# Nanobody design against the sugar-specific transcriptional regulator TrmB

Target, TrmB from Haloferacales: MQQTTQSAQSTTVPRAVQSPRAKLVYLYLATHGATTLAELETALDMKKLSLYSILRTLVDRSFVTHDAEHYEIRSR

Starting nanobody, numbered sequentially along the chain: EVQLQASGGGLVQPGGSLRLSCAASGIDLGLMITSWYRQAPGKQREVVATITMSGNTNYQDSVEGRFTISRDMAKNTVYLQMNSLKPEDTAVYFCNAIVVGDDVEAYWGQGTQVTVSS

Backbone model:
């Protein structure tokens, strides 16, 4: 039985996002919406440098958008 | 394999309380970030409360101080204690888990209806 509750947020990680930490960041944004770096640091127990590196990659790869202080999954 | 079963919804008067349960199987709570979501008729699903793998919690502004997310590791169950309920809390409530195993995936439980009406 397939349940499709599709919205602008995806719960499936793109295949190009391979590292466990990058997947975690992606899925958190996909399920929680627009989120700041500080909130991600607390929620995922990750250091800012690690988060910045992951988020930069996700933004460069167009999986995530960055608007002011918030990061959010890019709509498809 | 991972399954989430939400229960505990019902009809309650304004000011009342309910406790929702999300029983997990197939994985330990220590490997999950668990969130409660709600969806009111005609509205988008929204996150209400989250408990992280380390046990940290956060809440949507509109429920902070009234709702408490917690977990019982022995029963592998996450709870949402909802106090001081208002008509605007009426919605179908869902639990969601981000599971950190060999792969990282998100899972959804079936919804449980909460109705706050006099």
């Amino acid at each position: 039985m397939q349940q499709t509750t599709q919205s602008a947020q995806s719960t499936t990680v793109p295949r190009a996002v391979q590292s466990p930490r990058a997947k975690l960041v992606y899925l958190y944004l996909a399920t929680h919406g627009a989120t700041t770096l500080a909130e991600l640091e607390t929620a995922l127990d990750m250091k800012k440098l690690s988060l910045y590196s992951i988020l930069r990659t996700l933004v460069d790869r167009s999986f995530v958008t960055h608007d002011a202080e918030h990061y959010e999954i890019r709509s498809r | 394999e991972v399954q989430l079963q939400a229960s505990g919804g019902g009809l309650v008067q304004p000011g009342g309380s309910l406790r929702l349960s999300c029983a997990a199987s197939g994985i330990d709570l220590g490997l999950m970030i668990t969130s409660w979501y709600r969806q009111a008729p005609g509205k988008q699903r929204e996150v209400v409360a989250t408990i992280t793998m380390s046990g940290n919690t956060n809440y949507q502004d509109s429920v902070e101080g009234r709702f408490t997310i917690s977990r019982d590791m022995a029963k592998n169950t996450v709870y949402l204690q909802m106090n001081s309920l208002k008509p605007e809390d009426t919605a179908v409530y869902f639990c969601n888990a981000i599971v950190v195993g060999d792969d990282v995936e998100a899972y959804w439980g079936q919804g449980t209806q909460v109705t706050v009406s006099s």

All structures and binding effects described here come from computation, not from experiment.

## 1. N to Q at position 56

With the starting nanobody as the reference, the edit is N to Q at position 56 in CDR2, where the asparagine only grazes target T42. It is predicted to be neutral and is not kept. Glutamine grazes T42 too, so placing the amide one carbon farther out seems to add nothing.

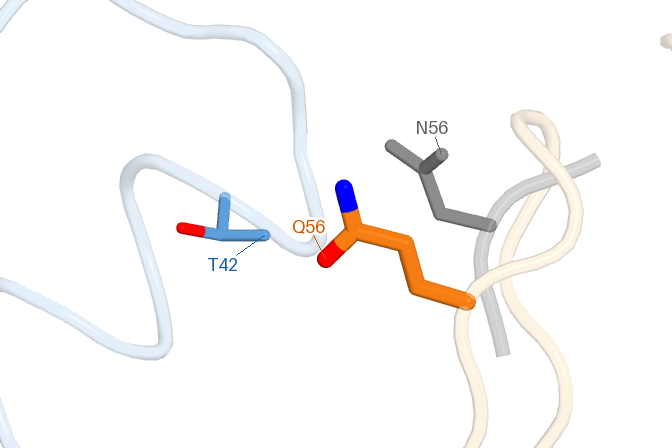
N to Q at binder position 56 near target T42, with the old side chain in gray, the new one in orange and target residues in blue. Here and below, any dashes link polar atoms that lie close in one sampled model; the text counts only contacts that most of the models share.

## 2. A to H at position 106

A106 in CDR3 makes slight contact with target L27. With the edit A to H at position 106, computed binding goes down, and the reference stands. The mutant has no reliable pose, so its contacts are unknown. A bulky, polar imidazole may fit poorly where a methyl group sits beside a leucine.

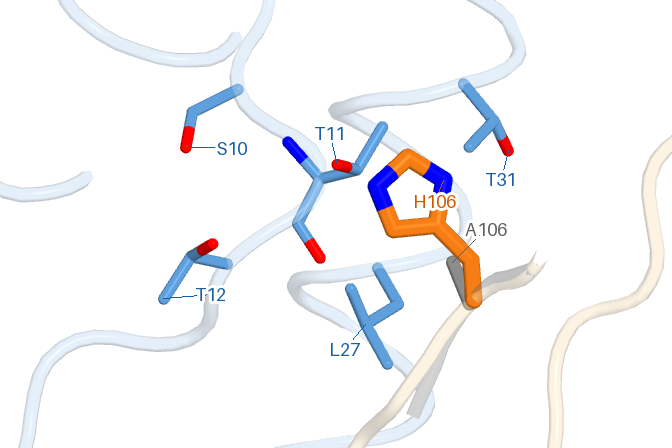
A to H at position 106, laid onto the reference pose, with target S10, T11, T12, L27 and T31.

## 3. I to V at position 33 and A to N at position 106

This mutant combines I to V at position 33 in CDR1 with A to N at position 106. The isoleucine lightly touches target L24, A43 and L44, and the alanine brushes L27. The pair comes out behind in the prediction and is dropped.

The model cannot place this mutant with confidence. Valine shortens a nonpolar side chain, while asparagine puts an amide beside a leucine, and either could be responsible.

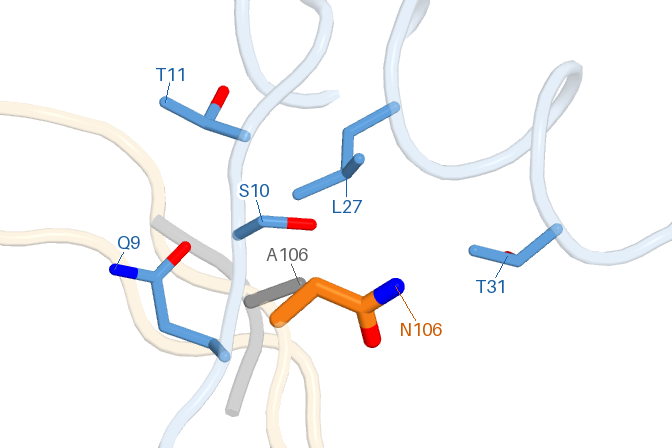
A to N at position 106, with target Q9, S10, T11, L27 and T31.

## 4. V to P at position 100

The edit V to P at position 100 replaces a CDR3 residue that rests against target L24. Predicted affinity is lower, so valine stays. No dependable pose emerges to explain the loss. Proline is also nonpolar, but it restricts the backbone, which may be awkward for the loop in this particular design.

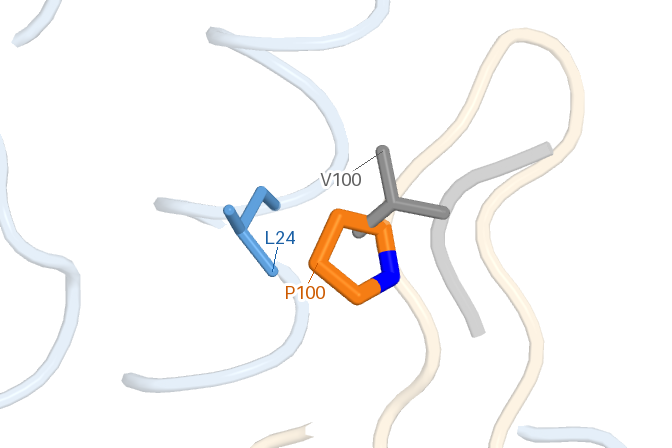
V to P at position 100, with target L24.

## 5. I to D at position 98

I98 in CDR3 lies against L27 and Y28 on a target helix. The edit I to D at position 98 is predicted to be deleterious and is discarded. The mutant's placement is uncertain, but a carboxylate is a poor match for leucine and an aromatic ring. It would probably shed water there without finding a compensating charge.

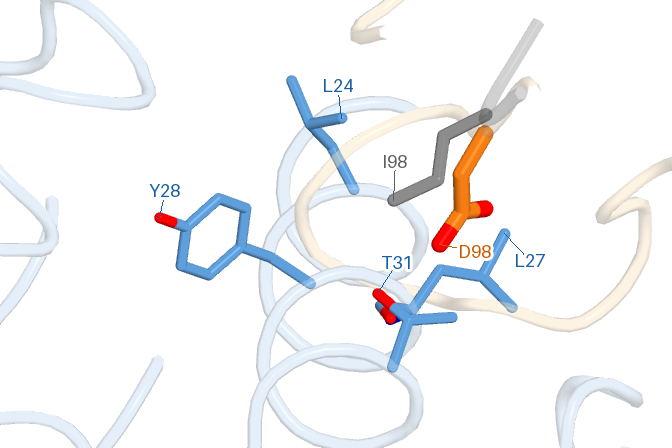
I to D at position 98, laid onto the reference pose, with target L24, L27, Y28 and T31.

## 6. I to L at position 33

Here the only edit is I to L at position 33, the residue that skims target L24, A43 and L44. It is predicted to impair binding, and isoleucine is retained. Again there is no trustworthy pose. Leucine has the same size as isoleucine but branches farther from the backbone, suggesting that shape matters here as well as hydrophobicity.

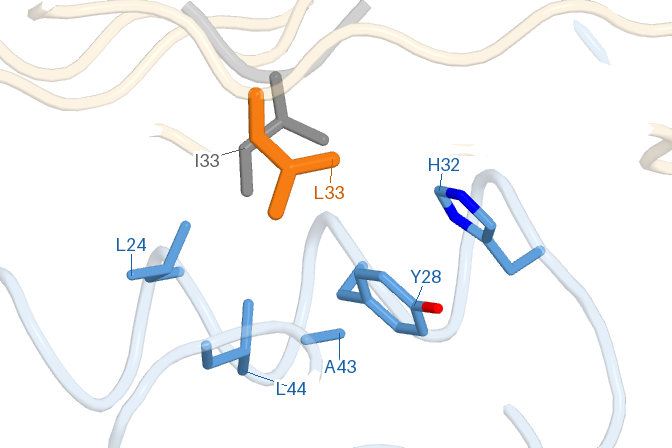
I to L at position 33, with target L24, Y28, H32, A43 and L44.

## 7. I to Y at position 98 and V to F at position 104

Two CDR3 residues become aromatic: I to Y at position 98 and V to F at position 104. The isoleucine contacts target L27 and Y28, and the valine contacts P20, K23, L24 and L27. Computed binding goes down, and neither edit is kept.

The mutant does not settle into a clear pose. Large rings may crowd a helix face that accommodates compact side chains, though the effects of the two edits cannot be separated.

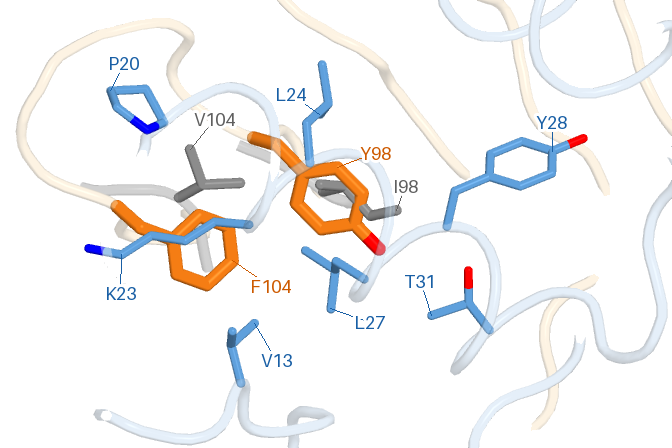
V to F at position 104 and I to Y at position 98, with target V13, P20, K23, L24, L27, Y28 and T31.

## 8. T to S at position 50 and D to E at position 103

The edits are T to S at position 50 in CDR2 and D to E at position 103 in CDR3. T50 sits against target H32 and hydrogen-bonds to it, while D103 forms a salt bridge with target K23. Together they are predicted to be deleterious, leaving the reference unchanged.

No convincing pose is found. The hydroxyl and the charge both survive, so the cost may lie in threonine's lost methyl group, glutamate's extra length, or both.

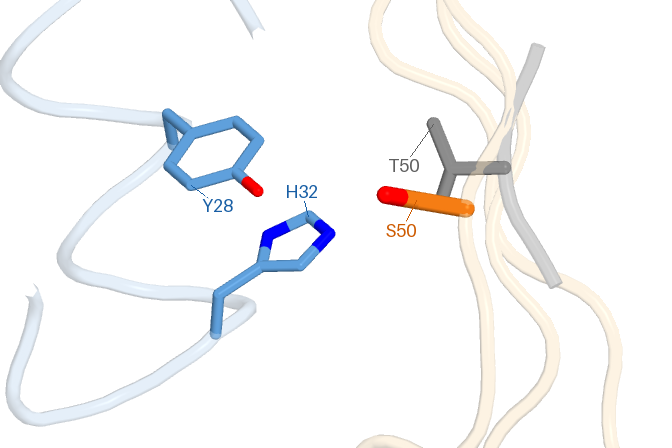
T to S at position 50, with target Y28 and H32.

## 9. T to S at position 52 and E to K at position 105

This mutant pairs T to S at position 52 in CDR2 with E to K at position 105 in CDR3. T52 rests on target A43, and E105 only brushes L27. Predicted affinity is much higher, and the mutant becomes the reference.

S52 keeps the A43 contact and gains a hydrogen bond to D45, in a target loop. The backbone of binder S54 also bonds to D45, while binder I33 now packs against L24 and Y37 against H32. The hydrogen bond from T50 to H32 and the contact from V104 to P20 are lost. K105 still only brushes L27.

The smaller serine may let CDR2 settle around the carboxylate of D45. However, the charge reversal at 105 could also contribute, so the gain belongs to the pair.

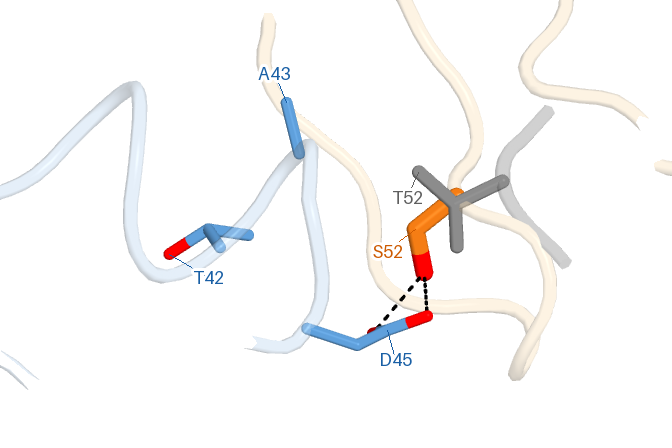
T to S at position 52, with target T42, A43 and D45.

## 10. V to P at position 104

In the new reference, V104 lies against target K23 and L24. The edit V to P at position 104 is predicted to improve binding and is carried forward. Proline touches the same residues, so contacts alone do not explain the gain. Its ring may hold CDR3 in a suitable shape while still offering a compact nonpolar surface to the leucine and the lysine's carbon chain.

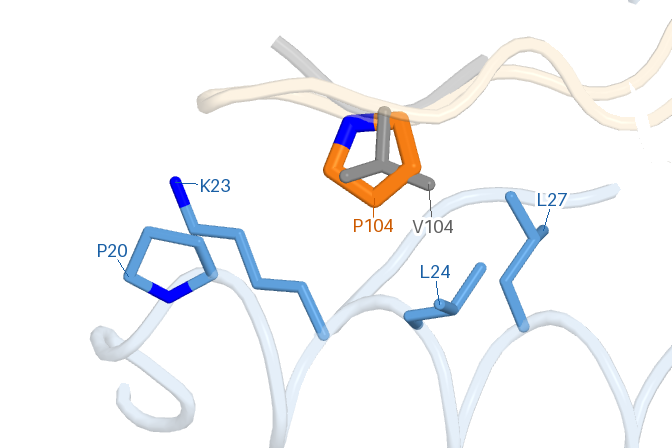
V to P at position 104, with target P20, K23, L24 and L27.

## 11. V to P at position 100

The edit V to P at position 100 returns, now in a reference carrying S52, P104 and K105. The valine still rests on target L24. This time predicted affinity is about the same, and the edit is not adopted.

Proline keeps the L24 contact, and the backbone of binder D102 gains a hydrogen bond to target K23. In exchange, binder I33 loses its packing on L24, I98 its packing on L27, and D103 its salt bridge to K23. These changes appear to balance. Compared with mutant 4, the result shows that an edit's predicted effect depends on the surrounding sequence.

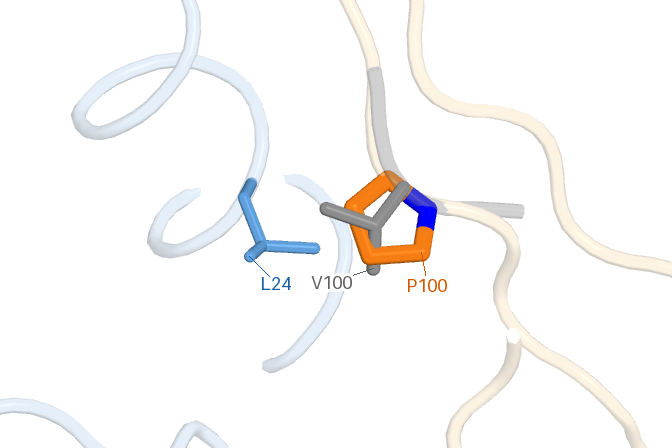
V to P at position 100, with target L24.

## 12. S to R at position 54 and V to P at position 100

This mutant combines S to R at position 54 in CDR2 with V to P at position 100. S54 hydrogen-bonds to target D45 through both backbone and side chain, and V100 contacts L24. Computed binding holds roughly level, so the reference stays.

R54 keeps the backbone bond and lies against D45, but loses the side-chain bond and forms no salt bridge. P100 contacts L24, with the same gains and losses elsewhere as in mutant 11. Adding arginine seems to leave that balance undisturbed.

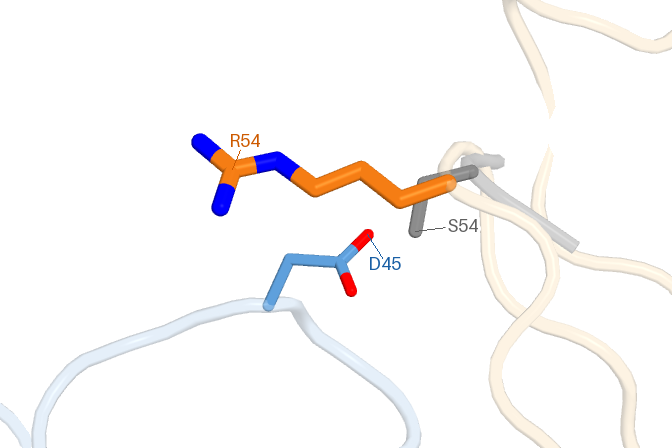
S to R at position 54, with target D45.

## 13. S to R at position 54

The edit S to R at position 54 now stands alone, replacing the serine whose backbone and hydroxyl bond to target D45. It is predicted to be neutral and is set aside. Arginine again preserves the backbone bond and trades the hydroxyl's bond for packing. This position probably works largely through its backbone, and an opposite charge near D45 does not guarantee a salt bridge.

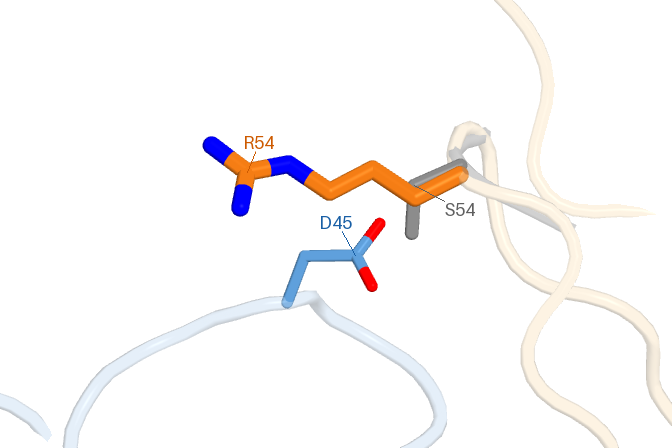
S to R at position 54, with target D45.

## 14. M to I at position 32

Binder M32 in CDR1 has no persistent contact with the target. The edit M to I at position 32 comes out even in the prediction and is not kept. Isoleucine makes no lasting contact either, which probably explains the tolerance. Neighboring I33 loses its packing on target L24, at no evident cost.

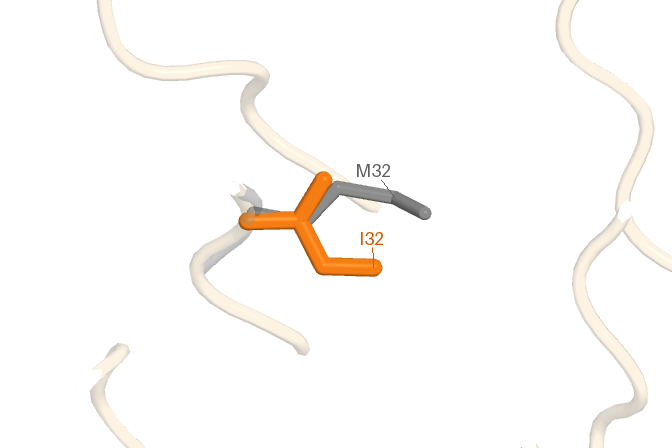
M to I at position 32, with no target residue close enough to be drawn.

## 15. Y to D at position 107

The edit Y to D at position 107 alters a CDR3 residue that does not consistently touch the target. Predicted affinity is essentially unchanged, and tyrosine remains. Aspartate also stays out of steady contact. Unlike position 98, this site accepts an acid, presumably because the charge can remain in water.

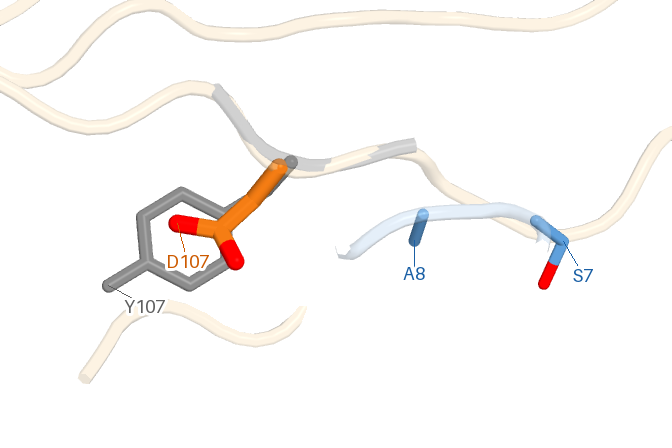
Y to D at position 107, with target S7 and A8.

## 16. S to G at position 35

Binder S35 in CDR1 hydrogen-bonds to target H32. With the edit S to G at position 35, computed binding goes down sharply, and the mutant is rejected. Glycine has no steady target contact. Losing the hydroxyl probably deprives the histidine of an important partner, and glycine's flexibility may also loosen the local backbone.

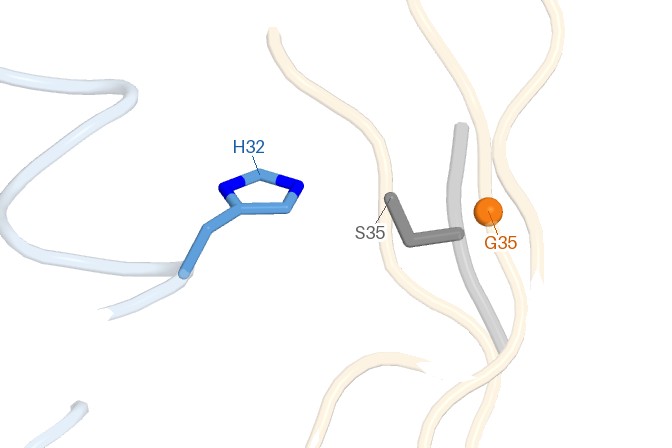
S to G at position 35, with target H32.

## 17. N to Q at position 96

N96, at the base of CDR3, makes only faint contact with target T31 and H32. The edit N to Q at position 96 is predicted to be beneficial, and this mutant becomes the reference. Glutamine forms a hydrogen bond to T31. The extra methylene apparently brings the amide within reach of a partner, something the same edit does not achieve at position 56.

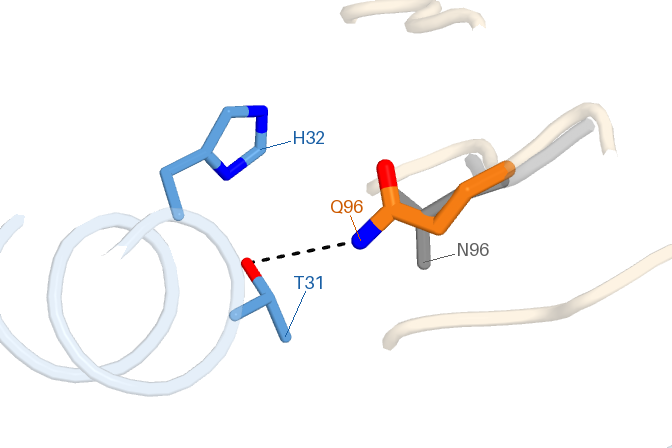
N to Q at position 96, with target T31 and H32.

## 18. P to E at position 104

The edit P to E at position 104 replaces the proline that sits against target K23 and L24. The mutant comes out far behind in the prediction, so proline stays.

Glutamate only grazes target T11, V13, K23 and L27. Binder D103 loses its salt bridge to K23, A106 its packing on L27, and N58 its packing on E39. New contacts from binder N56 to T42 and from W108 to Q9 do not compensate. Despite the nearby lysine, a flexible, charged side chain seems unable to replace proline's nonpolar packing, and the wider interface shifts.

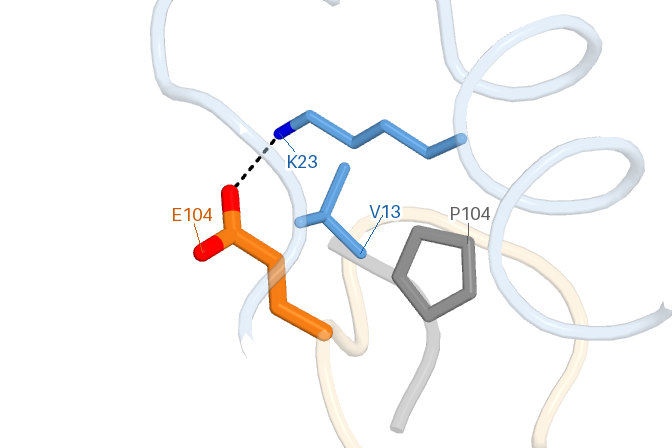
P to E at position 104, with the reference binder laid onto the new pose and target V13 and K23 drawn.

## What this target wants from a binder

The best design is mutant 17, which carries T to S at position 52, N to Q at position 96, V to P at position 104 and E to K at position 105. Its predicted binding is far better than that of the starting nanobody, and its interface is modelled with confidence.

Final sequence: EVQLQASGGGLVQPGGSLRLSCAASGIDLGLMITSWYRQAPGKQREVVATISMSGNTNYQDSVEGRFTISRDMAKNTVYLQMNSLKPEDTAVYFCQAIVVGDDPKAYWGQGTQVTVSS

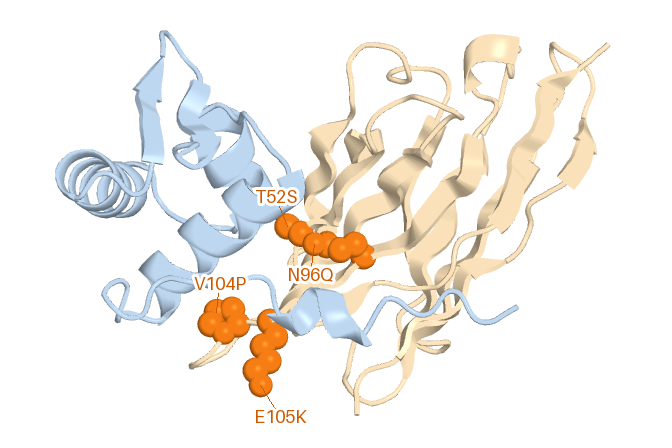
The whole final complex, with the target in pale blue, the binder in pale orange and side chains that differ from the start as orange spheres.

Along the target helix bearing K23, L24, L27 and Y28, the predictions favor compact nonpolar side chains. Binder I33, V100 and P104 cover L24, with I33 also reaching L44. I98 and A106 cover L27, with I98 also contacting Y28. Beside this patch, binder D103 pairs with K23.

Around target T31 and H32, the predictions favor hydrogen-bonding groups with the right reach, most clearly serine at binder position 35 for H32 and glutamine at 96 for T31. Binder T50 bonds to H32 in the final model, framework Y37 bonds to H32 and the T31 backbone, and V47 adds packing against H32.

At target D45, the favored design offers small polar side chains and backbone groups from CDR2. S52, S54, N56 and the backbone of M53 all bond to it, while nearby binder N58 engages target E39 and T42. Arginine at 54 brings no predicted advantage, and neither do the edits tried at 32, 56 and 107.

The predictions argue against acids at binder positions 98 and 104, glycine at 35, histidine at 106 and leucine at 33. Proline at 100 is neutral at best. Aromatics at 98 and 104, and the conservative edits at 50 and 103, are disfavored as pairs, with their individual effects unresolved.